# Mutations in a minibinder against glycine cleavage system H protein

Target, glycine cleavage system H protein: MKKYTKTHEWIDTDSGLVGITNHAQEELGDIVYVDLPEVGKEVKKGEVLLSIESVKAASDIYAPVSGKIVEVNSELDASPELVNEDAEGKGWLVKIEISNSDELNELLTEEEYKNFLESEGA

Starting binder: SPVPYPFSLEMRYRLAYWLRRSPEVRALFKRFVRARRAAREDERGDEDLRRRVEDLADRIEALVRRLEQ

The two are predicted to dock like this:
Amino acid sequence: MKKYTKTHEWIDTDSGLVGITNHAQEELGDIVYVDLPEVGKEVKKGEVLLSIESVKAASDIYAPVSGKIVEVNSELDASPELVNEDAEGKGWLVKIEISNSDELNELLTEEEYKNFLESEGA
Amino acid sequence: SPVPYPFSLEMRYRLAYWLRRSPEVRALFKRFVRARRAAREDERGDEDLRRRVEDLADRIEALVRRLEQ
């Protein structure tokens, strides 16, 4: 199951995979570089997890939950366009070992995220 | 607040091309991205950090121009 932030990150609660939403990749445009963090880095919810560079903009990506980074998607070093092509699947960024599962209750469901997007875009 | 981005629109498109094709451009750009984040996070507004970001940007532009010759 995916949970979402208002800053356009998703987390899969079963796998701990984290990425940006399809909406976010559409807003960024063509992604040219992903500054993947080191495996083993610990983060708190809301800290900068990594940054993404596109031809139009640079964007910080925030940790949706506190935890430890246990894996990064190293395919993005040579193929950052995977984020554009499949943001919510093959374009995943990191895997977090969640340290505080209560923080998941603060995140948006898919329906709540869609409603949030509509309220911003209207 | 927006962080000043030192690359012109034209240079950004050239960077998009070379980031996918040149490990040297990617390595230097990684240093630039990391330096820019450090400069944004520094509460004191350290001038040495800002100068480091500008120097890396200049080096990236010089490298791109060399690759295009």

All structures and outcomes described here were predicted computationally, and none was tested by experiment.

## The target surface around Tyr33 and Glu53

The first variant, Leu19→Tyr/Phe29→Arg, was predicted to bind far more weakly than the starting binder, which remained the working design. Leu19 in binder helix 1 had rested against target Val32 and Tyr33, and Phe29 in helix 2 against target Tyr33 and Glu53. The variant could not be placed reliably on the target. Added bulk and charge probably disrupted this largely hydrophobic patch.

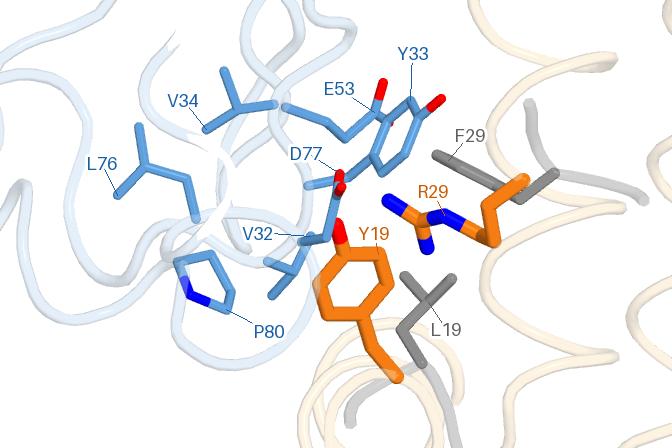
Leu19→Tyr/Phe29→Arg near target Val32, Tyr33 and Glu53, with old side chains in gray, new ones in orange and target residues in blue. In every panel, a dashed line is a polar contact in that particular model; the description keeps to bonds found in a majority of the models.

Tyr5→Arg/Leu15→Ile came out ahead in the prediction and became the working design. In the binder's N-terminal loop, Tyr5 had hydrogen-bonded to target Glu53. The arginine formed a salt bridge there, hydrogen-bonded to the backbone of target Ser54 and lay against Ala57. Binder Arg37 also gained contact with target Val48. Position 15 in helix 1 made no lasting contact in either form, so Arg5 seemed the likelier contributor, although it was not tested alone.

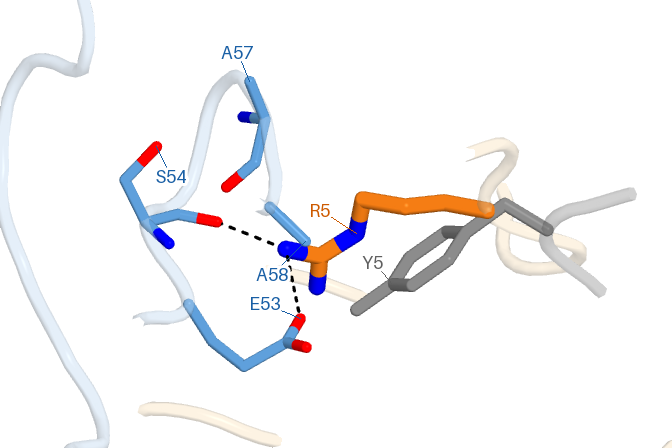
Tyr5→Arg beside target Glu53, Ser54 and Ala57.

## The two helices and the target's acidic residues

With Arg20→Tyr/Arg34→Asn, predicted binding was much weaker. Binder Arg20 in helix 1 had paired with target Glu81 and bonded to the Ala78 backbone. Arg34 in helix 2 had paired with target Asp35 and Glu38 and bonded to the Leu36 backbone. No dependable binding mode emerged, plausibly because both helices lost a positive charge facing an acidic surface.

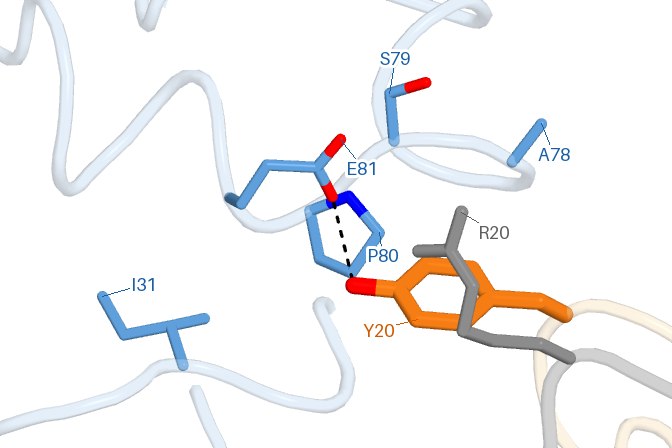
Arg20→Tyr beside target Ala78 and Glu81.

The predicted effect of Tyr13→Arg/Val33→Arg was strongly negative. Binder Tyr13 in helix 1 had covered target Val55, while Val33 in helix 2 had nestled against target Tyr33, Asp35 and Glu53. The variant's position on the target was uncertain. Despite the nearby acids, arginine may have been too large or too polar for these close contacts.

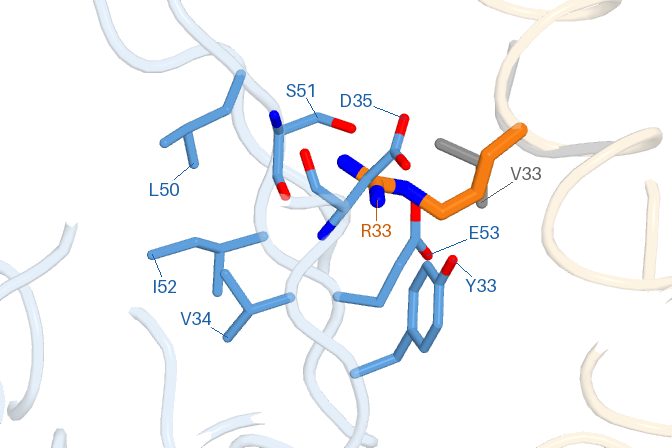
Val33→Arg, laid onto the earlier design's pose, near target Tyr33, Asp35 and Glu53.

Arg26→Phe/Val33→Asp/Arg37→Pro, all in helix 2, was computed to be highly unfavorable. Binder Arg26 had formed a salt bridge with target Asp77, and Arg37 with target Asp35 and Asp60. No reliable complex was obtained. Besides removing those positive charges, the mutations put an acid at a site facing target Asp35 and Glu53 and a proline within a helix, and any of these changes could have been damaging.

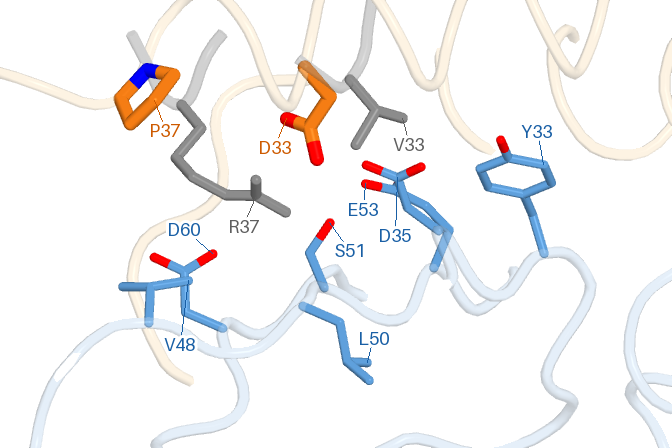
Val33→Asp/Arg37→Pro, superimposed on the earlier design's pose, near target Tyr33, Asp35, Glu53 and Asp60.

Arg5→Tyr/Arg40→Glu/Glu43→Pro came out behind in the prediction. Binder Tyr5 offered only a hydrogen bond to target Glu53, and the charge reversal at position 40 in helix 2 removed a salt bridge to target Asp60. Loop position 43 had no persistent contact before or after. Binder Arg36 also lost its pairing with target Glu53, and a new bond from Arg12 to the backbone of target Lys56 apparently did not compensate.

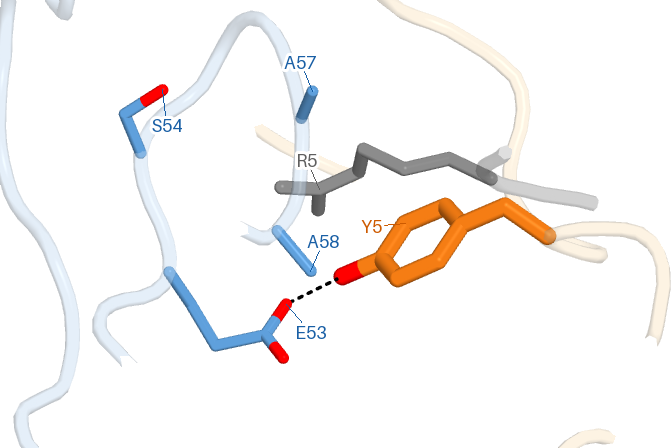
Arg5→Tyr beside target Glu53, Ser54 and Ala57.

Predicted binding was far weaker for Arg5→Val/Arg34→Lys/Arg37→Val. Binder Lys34 kept the salt bridge to target Asp35 but not the links to Glu38 and Leu36. Val5 only grazed target Ala58, and Val37 only grazed target Ser51 and Asp60. The short, nonpolar valines could not reproduce the arginines' salt bridges and hydrogen bonds, which probably contributed to the decline.

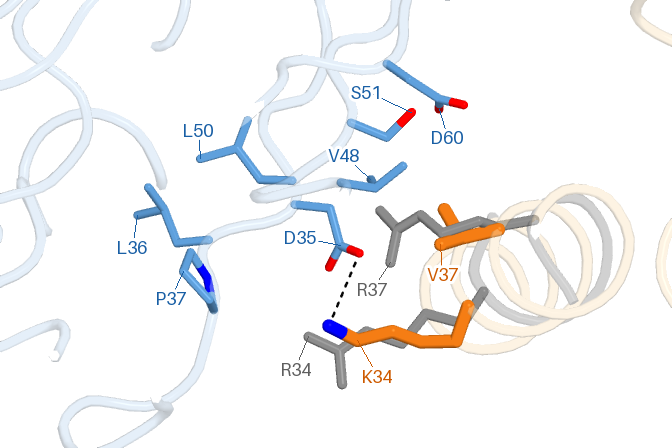
Arg34→Lys/Arg37→Val near target Asp35, Leu36, Ser51 and Asp60.

## The target's Val55 loop and the Asp35 region

Arg12→Tyr/Arg20→Lys/Glu41→Gln was predicted to bind more tightly and was carried forward. In binder helix 1, Arg12 had bonded to the backbone of target Val55, whereas Tyr12 lay against target Val32 and Val55 and hydrogen-bonded to Glu53. Nearby, binder Leu9 gained contact with target Val55, and Tyr13 with target Asp30. Lys20 preserved the salt bridge to target Glu81, and position 41 in helix 2 stayed peripheral. Better packing along helix 1 may have outweighed the losses, which included salt bridges from binder Arg5 to target Glu53 and from Arg34 to target Glu38.

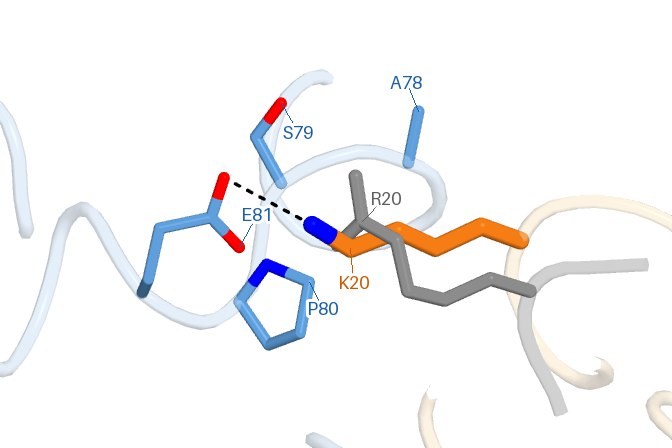
Arg20→Lys beside target Ala78 and Glu81.

Tyr12→Asn/Arg37→Asn had a negative predicted effect relative to this new working design. Binder Asn12 still engaged target Val55 but no longer reached Val32 or Glu53. Asn37 kept the hydrogen bond to target Ser51 without the salt bridge to Asp35. Small amides thus appeared to replace only part of what the ring and the charge had provided, despite some contacts gained elsewhere.

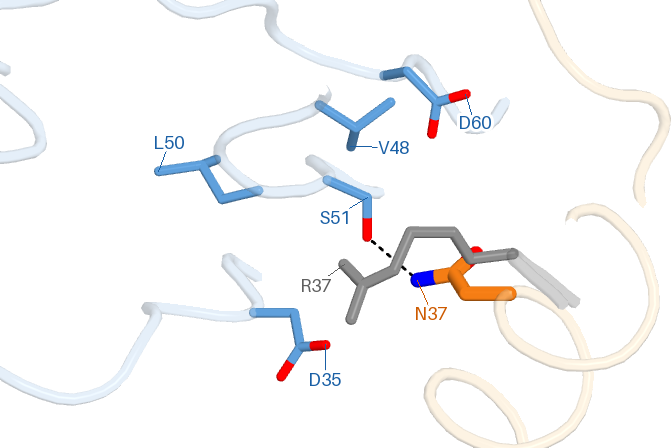
Arg37→Asn near target Asp35, Ser51 and Asp60.

The variant Arg5→Glu/Tyr12→Arg/Ile15→Leu was computed to be unfavorable. Binder Arg12 returned to its backbone bond with target Val55, and the contacts of Leu9 with target Val55 and Tyr13 with target Asp30 disappeared, suggesting that Tyr12 had helped seat its neighbors. Binder Glu5 and Leu15 made no lasting contact. Arg34 regained its links to target Leu36 and Glu38, which did not rescue the variant.

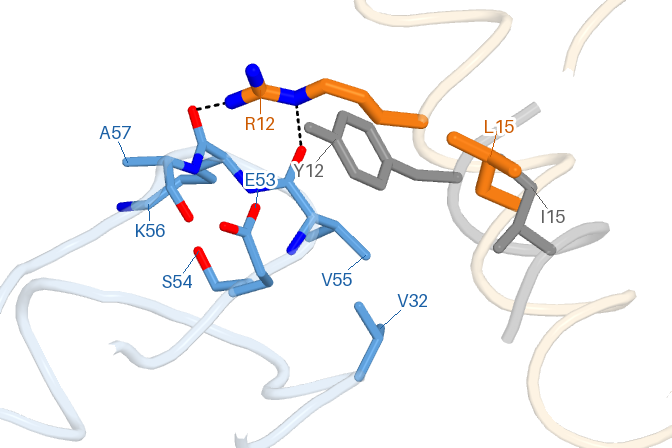
Tyr12→Arg/Ile15→Leu with target Val32, Glu53 and Val55.

Arg34→Met/Arg37→Gln fell far behind in the prediction. Both binder arginines had formed salt bridges with target Asp35. Met34 disengaged, Gln37 hydrogen-bonded to target Asp60 instead, and binder Arg40 lost a bond to target Ser51. Binder Lys30 picked up target Asp35, but it seemed a poor substitute for the two arginines.

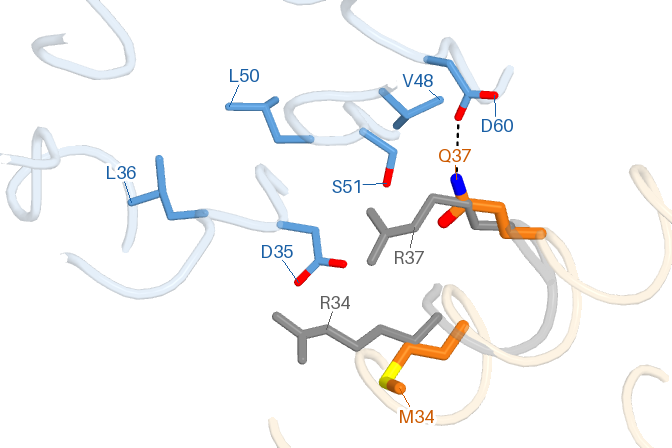
Arg34→Met/Arg37→Gln near target Asp35, Ser51 and Asp60.

## The binder loop and helices over the target's strands

Arg5→Asp/Arg26→Met/Phe29→Met left predicted binding essentially unchanged and was not retained. Binder Arg5 and Arg26 had made only glancing contacts in the working design. Both methionines settled against target Tyr33, while binder Lys30 lost contact with it, and Asp5 brought a negative charge close to target Glu53. Hydrophobic contact may have offset that repulsion.

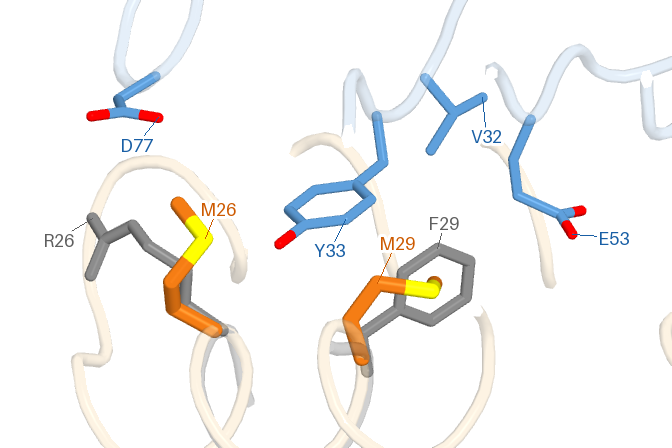
Arg26→Met/Phe29→Met near target Tyr33, Glu53 and Asp77.

For Arg5→Gln/Tyr13→Asn/Arg37→His, the predicted effect was large and negative. Binder Gln5 hydrogen-bonded to target Glu53, but Asn13 lost target Asp30 and scarcely reached Val55, which binder Leu9 also released. His37 leaned on target Val48 without the arginine's bonds to Asp35 and Ser51. The decline probably reflected a loosening of both helices at once.

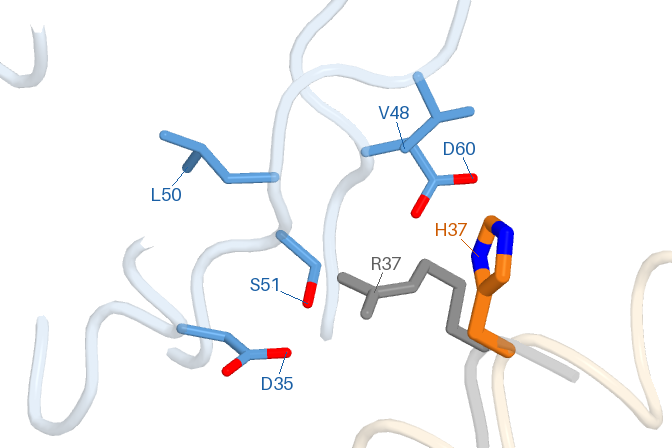
Arg37→His near target Asp35, Val48 and Ser51.

Arg36→Gln/Gln41→Glu, in helix 2, was computed to be about neutral, and the working design stood. Binder Gln36 gave up a salt bridge to target Glu53 and only brushed Glu53 and Ala58, while position 41 remained at the edge of target Val48. That salt bridge therefore appeared to contribute little.

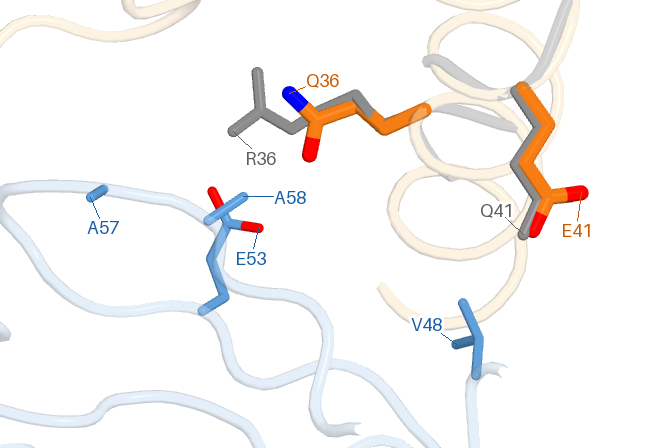
Arg36→Gln/Gln41→Glu near target Val48, Glu53 and Ala58.

With Phe29→Met/Arg36→Gln, predicted binding was stronger, and the variant became the working design. Binder Met29 stayed against target Tyr33, while both mutated positions largely withdrew from target Glu53. Binder Arg5 recovered its salt bridge to that glutamate, along with its contacts to target Ser54 and Ala57. Each mutation had appeared in a neutral variant, so the pair may have acted together to make room for Arg5.

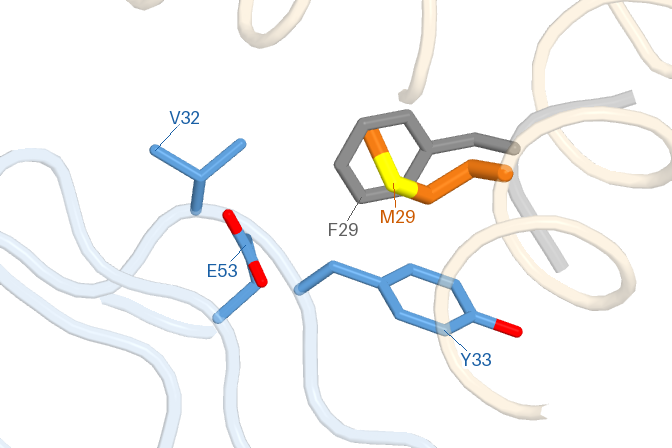
Phe29→Met beside target Val32, Tyr33 and Glu53.

## The target's Glu81, Asp60 and Asp35 sites

Lys20→Phe/Arg40→Asn was predicted to bind much more weakly. Binder Lys20 had paired with target Glu81, and Arg40 with target Asp60. Neither replacement carried a charge, and the variant had no well-defined placement. One or both salt bridges probably helped hold the helices in register.

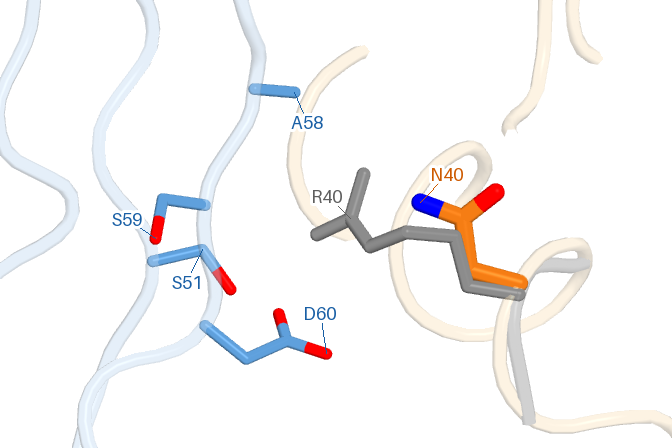
Arg40→Asn, overlaid on the earlier design's pose, near target Ser51 and Asp60.

Ala16→Ile/Arg34→Val came out about level in the prediction and was not adopted. In binder helix 1, Ile16 made fuller contact with target Val32 than alanine had, whereas Val34 lost the salt bridge to target Asp35. Either the added packing balanced that loss or Arg34 mattered little while binder Arg37 was present.

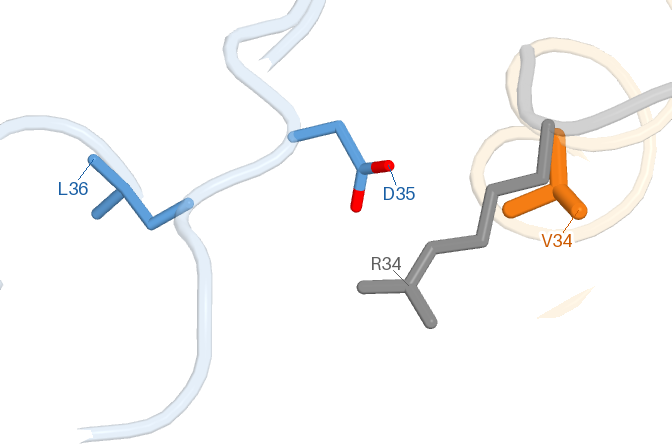
Arg34→Val beside target Asp35 and Leu36.

## The interface as a whole

The best design carried Tyr5→Arg/Arg12→Tyr/Leu15→Ile/Arg20→Lys/Phe29→Met/Arg36→Gln/Glu41→Gln. It was predicted to bind far more tightly than the starting binder, and its interface was modelled with confidence.

Final binder: SPVPRPFSLEMYYRIAYWLKRSPEVRALMKRFVRAQRAARQDERGDEDLRRRVEDLADRIEALVRRLEQ

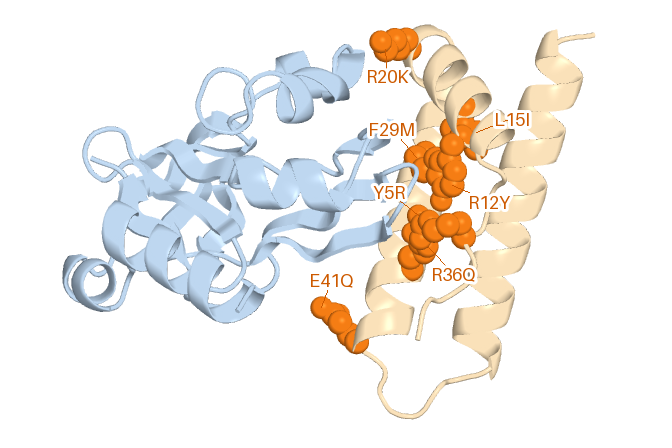
The final complex, with the target in pale blue, the binder in pale orange and side chains that differ from the start as orange spheres.

The predictions favored a hydrophobic center, with binder Leu19, Met29 and Val33 around target Tyr33, and binder Leu9, Tyr12 and Tyr13 around target Val55. Tyrosine appeared to suit positions 12 and 13 because it combined packing with hydrogen bonds to target Glu53 and Asp30.

Around that center, they favored long, positive side chains matched to particular target acids: binder Arg5 to Glu53, Lys20 to Glu81, Arg37 to Asp35 and Arg40 to Asp60. Every variant that replaced Arg37 fell behind, although each carried other mutations. Binder Arg26 and Arg34 seemed more replaceable, and position 36 needed no charge.

The changes to avoid, judged only from combined mutations, were charged residues at binder position 33, arginine at 29, aromatic rings at 20, loss of either tyrosine, and loss of the positive charge at 37 or 40. In these predictions, the target rewarded positive charge where it could reach an acid without displacing hydrophobic contact.